# A nanobody against a GIY-YIG domain-containing protein

The target was a GIY-YIG domain-containing protein.

Target sequence: MRKSDLSMAKYYIYVIELDPIVADHQKFRQKNPRYIKGNGCVYVGQSSRKPELRFEQHKEGYKSNKYAKVYGIRLRPDLYEKYNPIPSRKDAEEIEAMVGKELRKKGVGVWYN

Starting nanobody, numbered sequentially rather than by an antibody scheme: QVQLVETGGGLVQPGGSLRLSCTASGFTFSNYSMHWVRQAPGKGLEWLSGIYPPFDLKFYADSVKGRFTISRDNAKNTLYLQMNSLQPDDTAVYFCAKWEYRYGSEPTDYWGQGTQVTVSS

Backbone model:
């Protein structure tokens, strides 16, 4: 059985693929000591906005992360869609961190705030 | 084809306990978050608790923290809610839910039929 129009607050995790040239930046490398060249780079975020809108906001410079704006290529729904939606911001922040840490263990370069 | 069936509701006295069960089918149960939500008479939906893969991270609304415990048995495709120290304000229909987001589509939600919990002396 399915109900539509649930009115509870919702948060979303999202993952943006980054151009791997981002790994040449010192601050990015400092956060990613386990990065394996060729394994890809991503930005992981959370928002009360749907991932599609939030990605557009980053690309347009609205309250954007500089790595996501400059190096963002595309969303990677395969890495996040099963977690969404999340009913609380605290839960979203914890899941954001878990996703980022698990990707870093696999040698992916990751930025999250 | 997602199906969720809640059981275990009933009438209890204040201070009592109940354990709710939700049997799931039609999806790979262990790969998705699962949630408990309730609706008290004349009120809106209230999210209570969620459990998230892969480490079964557990989260609770402030209103039930310390009294309710979410868990699941992936071998039985069953979600649980242990409710202790029940009070009249806990009277509601309790639903289990699977929420799904798909890129490029509207979010979808799947609910069971609900099970009534009544706390009264």
């Amino acid at each position: 059985m399915r109900k539509s129009d649930l009115s509870m607050a919702k948060y979303y995790i999202y993952v943006i693929e980054l151009d791997p040239i981002v790994a040449d930046h010192q601050k990015f490398r400092q956060k990613n000591p386990r990065y394996i060249k060729g394994n890809g780079c991503v930005y992981v975020g959370q928002s009360s906005r749907k991932p599609e809108l939030r990605f557009e906001q980053h690309k347009e410079g609205y309250k954007s992360n500089k790595y996501a704006k400059v190096y963002g290529i595309r969303l990677r729904p395969d890495l996040y869609e099963k977690y969404n939606p999340i009913p609380s911001r605290k839960d979203a922040e914890e899941i954001e961190a878990m996703v980022g840490k698990e990707l870093r263990k696999k040698g992916v370069g990751v930025w999250y705030n | 084809q997602v199906q969720l069936v809640e059981t275990g509701g009933g009438l209890v006295q204040p201070g009592g306990s109940l354990r709710l069960s939700c049997t799931a089918s039609g999806f790979t149960f262990s790969n998705y978050s699962m949630h408990w939500v309730r609706q008290a008479p004349g009120k809106g939906l209230e999210w209570l608790s969620g459990i998230y893969p892969p480490f079964d991270l557990k989260f609770y609304a402030d209103s039930v923290k310390g009294r309710f415990t979410i868990s699941r048995d992936n071998a039985k495709n069953t979600l649980y809610l242990q409710m202790n120290s029940l009070q009249p304000d806990d009277t509601a229909v309790y639903f289990c839910a699977k929420w799904e987001y798909r890129y490029g589509s509207e979010p979808t939600d799947y609910w069971g039929q609900g099970t009534q919990v009544t706390v009264s002396s």

Every structure and every judgment of binding here comes from computation, not from experimental measurement.

## Trial 1: F59Y and W99D

The starting nanobody served as the first baseline. Its Phe59, in CDR2, rested against a target helix at Asp91, Glu94 and Ile95, while Trp99, in CDR3, lay against the target's Leu6, Met8, Pro85 and Pro87.

The variant was predicted to bind far worse. It could not be placed reliably on the target, so its contacts were unknown. Replacing a large ring with a carboxylate among nonpolar residues seemed costlier than adding a hydroxyl at position 59, but the changes were not tested apart.

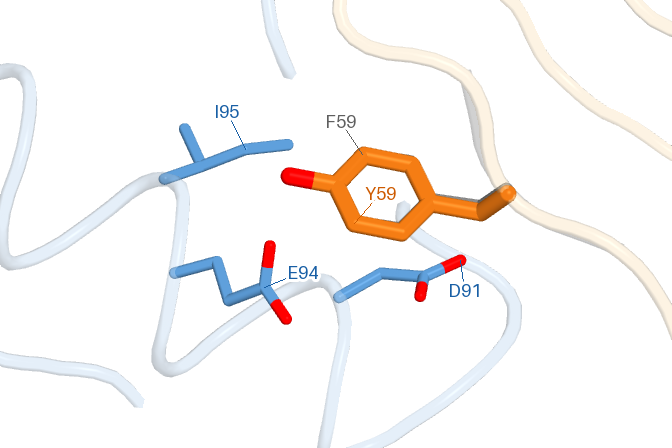
F59Y overlaid on the baseline pose near target Asp91, Glu94 and Ile95, with the old side chain gray, the new one orange and target residues blue. In every panel, a dashed line is a polar contact in that particular model; a bond that most other predictions lack is treated as absent in the text.

## Trial 2: F59R and Y101Q

Arginine replaced Phe59 beside the same helix, and glutamine replaced Tyr101 in CDR3. That tyrosine had touched the target's Tyr12, Pro51, Tyr80, Glu81 and Asn84, with a hydrogen bond to Glu52 and a backbone-to-backbone one to Asn84.

This pair came out far behind in the prediction, again without a dependable pose. Arginine could in principle suit the acidic helix, which made the loss of the well-surrounded tyrosine the likelier cause.

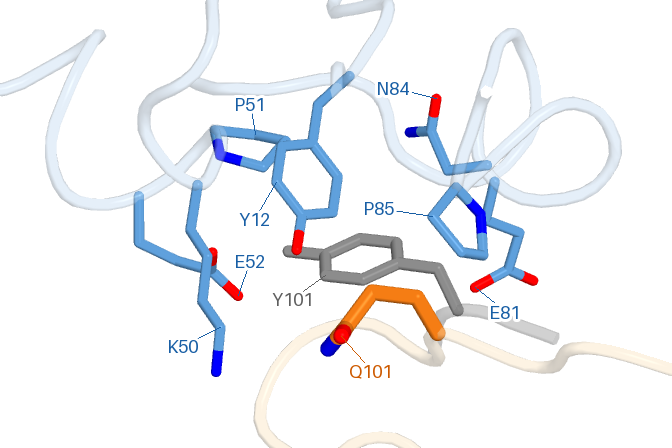
Y101Q with target Tyr12, Pro51, Glu52, Glu81 and Asn84 among its surroundings.

## Trial 3: S30D

Ser30, in the binder's CDR1, had no lasting contact with the target. Changing it to aspartate was predicted to be harmless but no help, and the baseline stayed. The aspartate found no partner either, presumably leaving its charge in solvent.

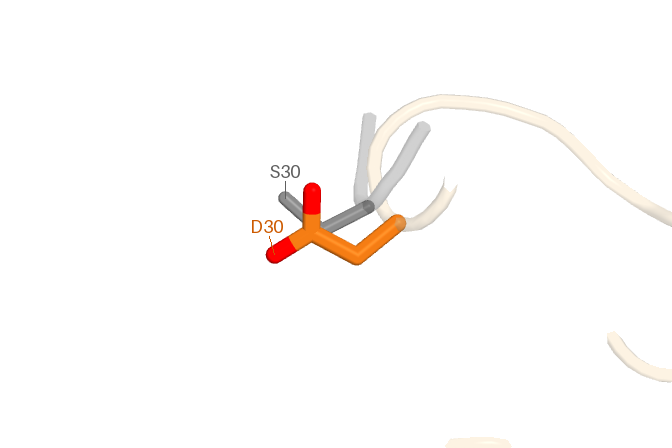
S30D, with no target residue near enough to show.

## Trial 4: F55V and D109E

Phe55, in CDR2, leaned on the target's Met98 and Glu102, while Asp109, in CDR3, only grazed the target's Arg2, Lys3 and Ser4.

The variant ranked about level with the baseline and was not kept. Val55 still reached Met98, and Glu109 remained peripheral. Nearby, the binder's Pro53, Pro54 and Leu57 picked up the target's Tyr83, Glu102 and Ile95, respectively, which may have offset the missing ring.

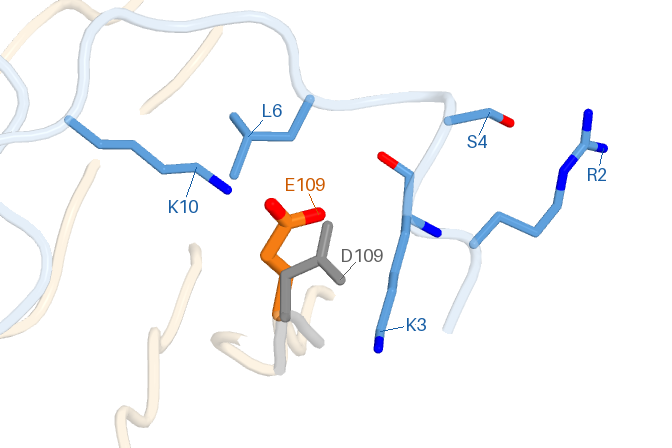
D109E beside target Arg2, Lys3, Ser4, Leu6 and Lys10.

## Trial 5: P107D

Pro107, in CDR3, made only glancing contact with the target's Tyr12 and Lys50. Aspartate here was predicted to strengthen binding, and P107D entered the baseline.

Asp107 formed salt bridges with the target's Lys10 and Lys50, and both touched and hydrogen-bonded to Tyr12. Lys50 gave up its salt bridge with the binder's Glu106, but gained contact with Tyr101 and a hydrogen bond to the backbone of Ser105. The likely advantage was a carboxylate placed between two positive charges, where proline's side chain had offered nothing polar.

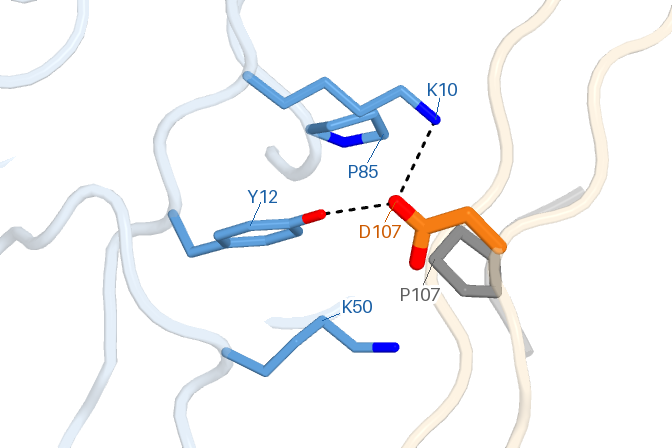
P107D with target Lys10, Tyr12, Lys50 and Pro85.

## Trial 6: Y32R and P54G

Both binder residues sat at the margin: Tyr32, in CDR1, brushed the target's Lys82, and Pro54, in CDR2, brushed its Tyr83 and Met98.

The pair ranked higher, and both changes were carried forward. Neither new residue held a contact, so direct interactions did not explain the gain. Their neighbors did engage, with Ser33 hydrogen-bonding to the backbone of target Lys82 and Pro53 settling against that residue. The loops may have seated differently, though neither change could be credited alone.

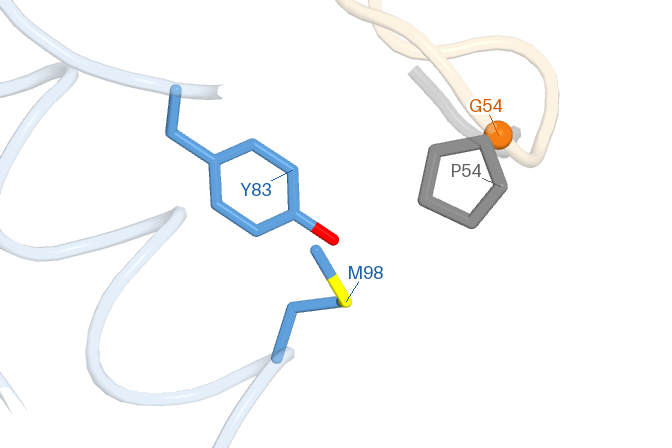
P54G near target Tyr83 and Met98.

## Trial 7: F59P and W99G

In the new baseline, the binder's Phe59 still met target Asp91, Glu94 and Ile95, and its Trp99 covered target Met8, Pro85 and Pro87. Removing both rings was predicted to be harmful.

Pro59 reached only Asp91, and Gly99 scarcely met the target at Asn84 and Pro85. A new hydrogen bond from the binder's Tyr52 to Asp91 evidently did not compensate. Lost nonpolar packing was the probable cause, with each position's share unresolved.

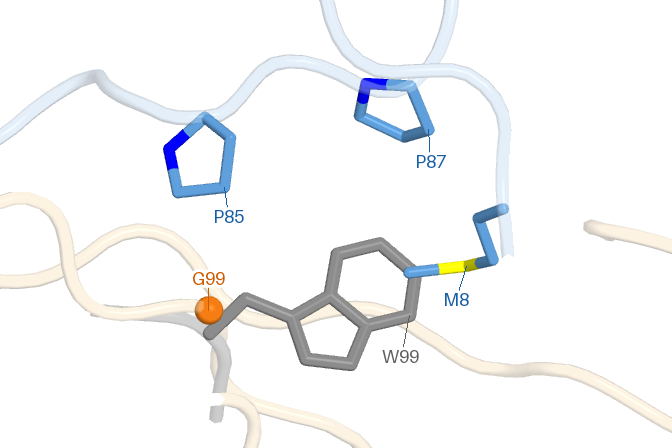
W99G with target Met8, Pro85 and Pro87.

## Trial 8: Y103N

Tyr103, in CDR3, lay across the target's Glu52, Leu75 and Pro77, and its backbone hydrogen-bonded to Glu81. With asparagine in its place, the design ranked lower.

Asn103 kept the backbone bond and added a hydrogen bond to target Tyr80, but no longer reached Leu75. The binder's Tyr101 also lost its packing against Glu52. The ring's broad surface apparently mattered more here than an extra polar contact.

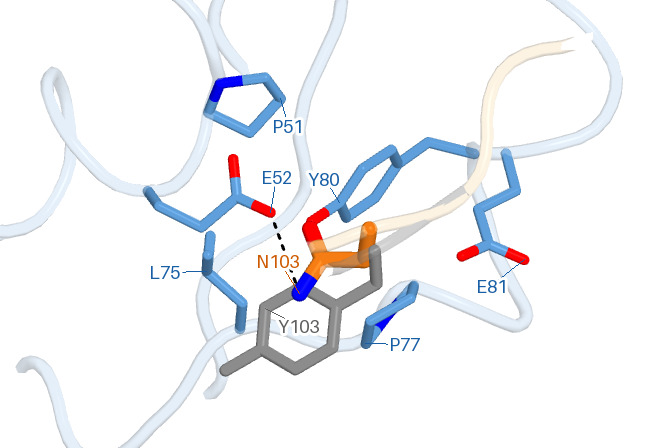
Y103N among target Glu52, Leu75, Pro77, Tyr80 and Glu81.

## Trial 9: F55H and E100T

The binder's Phe55 touched target Met98 and Glu102, whereas its Glu100, in CDR3, merely skimmed target Asn84 and Pro85.

Predicted binding was essentially unchanged, and the baseline stood. His55 made no persistent contact, and Thr100 was as marginal as the glutamate. This suggested that the packing of Phe55 contributed little.

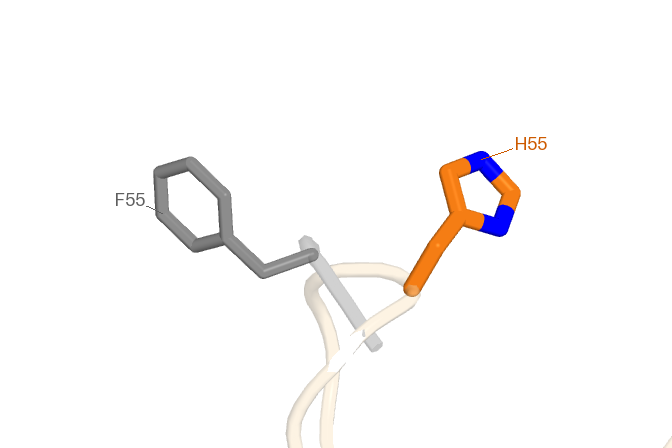
F55H, with the earlier binder overlaid on the new pose and no target residue close enough to draw.

## Trial 10: Y101Q

This time Tyr101 was changed alone. It had been nested among the target's Tyr12, Lys50, Pro51, Glu52, Tyr80, Glu81 and Asn84, with a hydrogen bond to Glu52.

The change was predicted to weaken binding greatly. Gln101 retained only Tyr12 and Asn84, the bond to Glu52 vanished, and the binder's Asp107 lost its packing against Tyr12. Glutamine can form hydrogen bonds, but it apparently could not fill a site that suited a flat ring. This change could also have accounted for the result of trial 2.

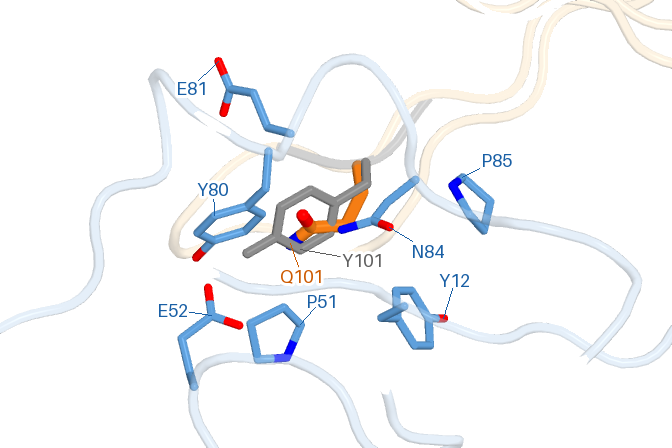
Y101Q amid target Tyr12, Pro51, Glu52, Tyr80, Glu81 and Asn84.

## Trial 11: F55V

Valine was now tried alone in place of the binder's Phe55, which lay against target Met98 and Glu102. It came out neither ahead nor behind in the prediction and was not adopted. Val55 had no stable contact, further evidence that the ring was dispensable.

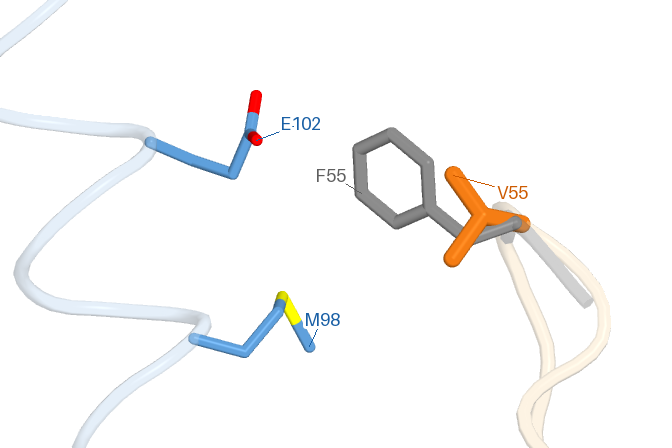
F55V beside target Met98 and Glu102.

## Trial 12: S33K and F59K

Lysines replaced two binder residues: Ser33, in CDR1, which hydrogen-bonded to the backbone of target Lys82, and Phe59, which rested on target Asp91, Glu94 and Ile95.

The variant was predicted to bind better and became the baseline. Lys33 stretched along the target's Tyr83 and Asn84 and hydrogen-bonded to the backbone of Pro85. Lys59 gave up Ile95, kept Asp91 and formed a salt bridge with Glu94. Longer reach at position 33 and complementary charge at 59 were both plausible contributors, and the trial did not separate them.

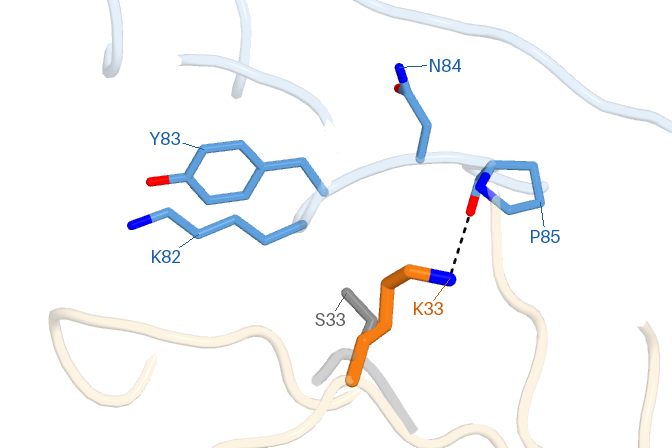
S33K along target Lys82, Tyr83, Asn84 and Pro85.

## Trial 13: R102Y and E106S

These CDR3 residues touched the target only lightly, Arg102 at Glu52 and Glu81, and Glu106 at Lys50. The double change came out behind in the prediction.

Tyr102 lay against Glu81, Ser106 stayed marginal, and the binder's Tyr101 lost contact with Lys50. The contacts explained little. Each change removed a charge near opposite charges on the target, so longer-range attraction may have been lost.

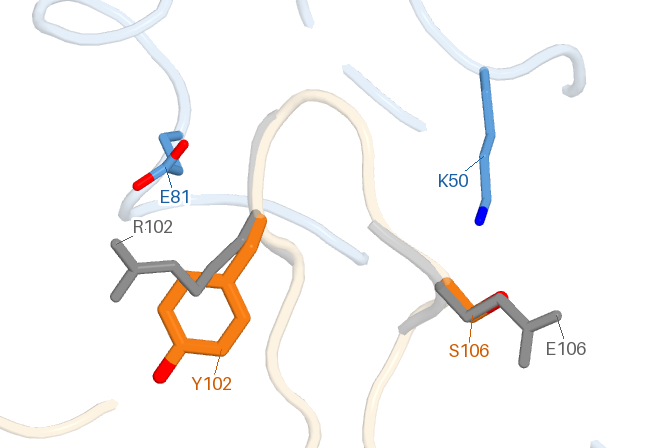
R102Y and E106S with target Lys50 and Glu81.

## Trial 14: L57G and D107S

Leu57, in CDR2, sat against the target's Ile95 and Met98, while the binder's Asp107 bridged target Lys10 and Lys50 and hydrogen-bonded to Tyr12.

The variant ranked far lower. Gly57 held no contact, and Ser107 offered only a hydrogen bond to Lys50. The binder's Lys33 and Tyr52 also lost some packing. Removing the salt bridges probably hurt, in keeping with trial 5, although the missing leucine may have added to the cost.

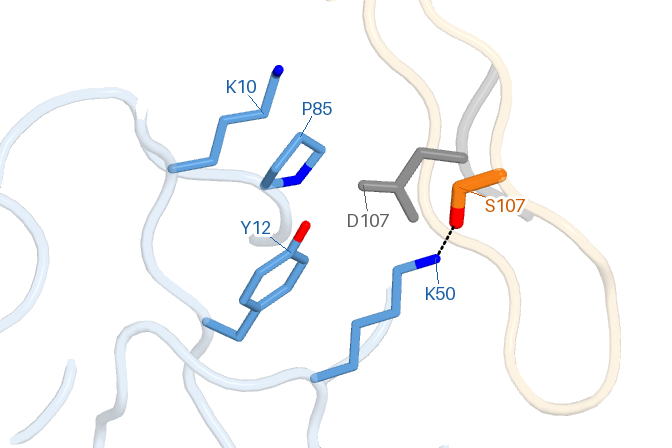
D107S with target Lys10, Tyr12, Lys50 and Pro85.

## Trial 15: S30D

The binder's Ser30, still without a target partner, was changed again, now with Arg32 and Lys33 nearby in its loop. The prediction hardly moved, and serine was retained. Asp30 remained unengaged, as expected for a position outside the interface.

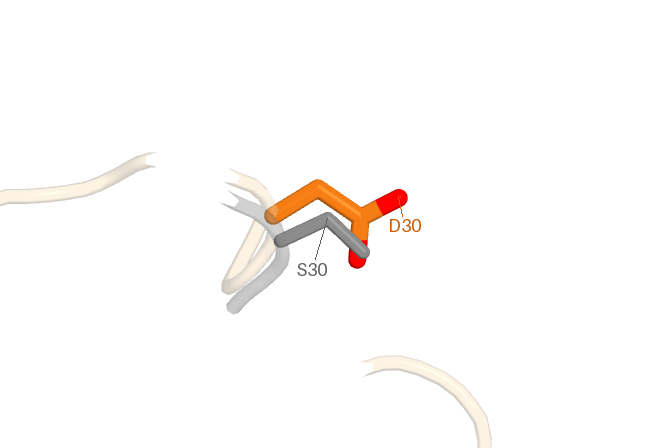
S30D, with no target residue within drawing range.

## Trial 16: F55V

In this baseline, the binder's Phe55 no longer held a consistent contact with the target. Valine was predicted to be harmless, without any gain, and was not kept. It made no contact either, so there was probably little to lose.

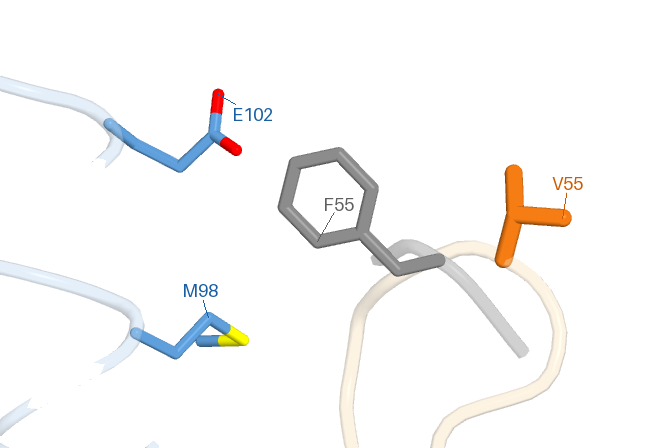
F55V shown with target Met98 and Glu102.

## The final design

The best design was the baseline set in trial 12, carrying Y32R, S33K, P54G, F59K and P107D. It was predicted to bind far better than the starting nanobody, with moderate confidence in the modelled interface.

Final sequence: QVQLVETGGGLVQPGGSLRLSCTASGFTFSNRKMHWVRQAPGKGLEWLSGIYPGFDLKKYADSVKGRFTISRDNAKNTLYLQMNSLQPDDTAVYFCAKWEYRYGSEDTDYWGQGTQVTVSS

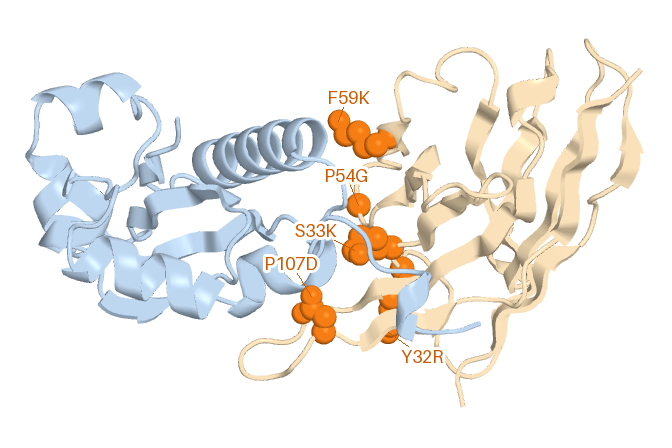
The final complex, with the target pale blue, the binder pale orange and side chains that differ from the start as orange spheres.

## What this target wants from a binder

The predictions favored an interface carried by CDR3. The clearest preferences, each supported by a single change, were tyrosine at 101 in the site lined by target Tyr12, Glu52 and Tyr80, tyrosine at 103 over target Leu75 and Pro77, and aspartate at 107 between target Lys10 and Lys50.

Paired changes gave less certain support to tryptophan at 99 against target Met8, Pro85 and Pro87, and to leucine at 57 against target Ile95 and Met98. Lysines at 33 and 59 were favored together, reaching the target's Pro85 backbone and Glu94, as were arginine at 32 and glycine at 54, perhaps indirectly.

The predictions disfavored replacing the CDR3 rings with smaller or polar side chains, trimming positions 57 and 107 together, and removing both charges at 102 and 106. The changes tried at binder positions 30, 55, 100 and 109 made little predicted difference.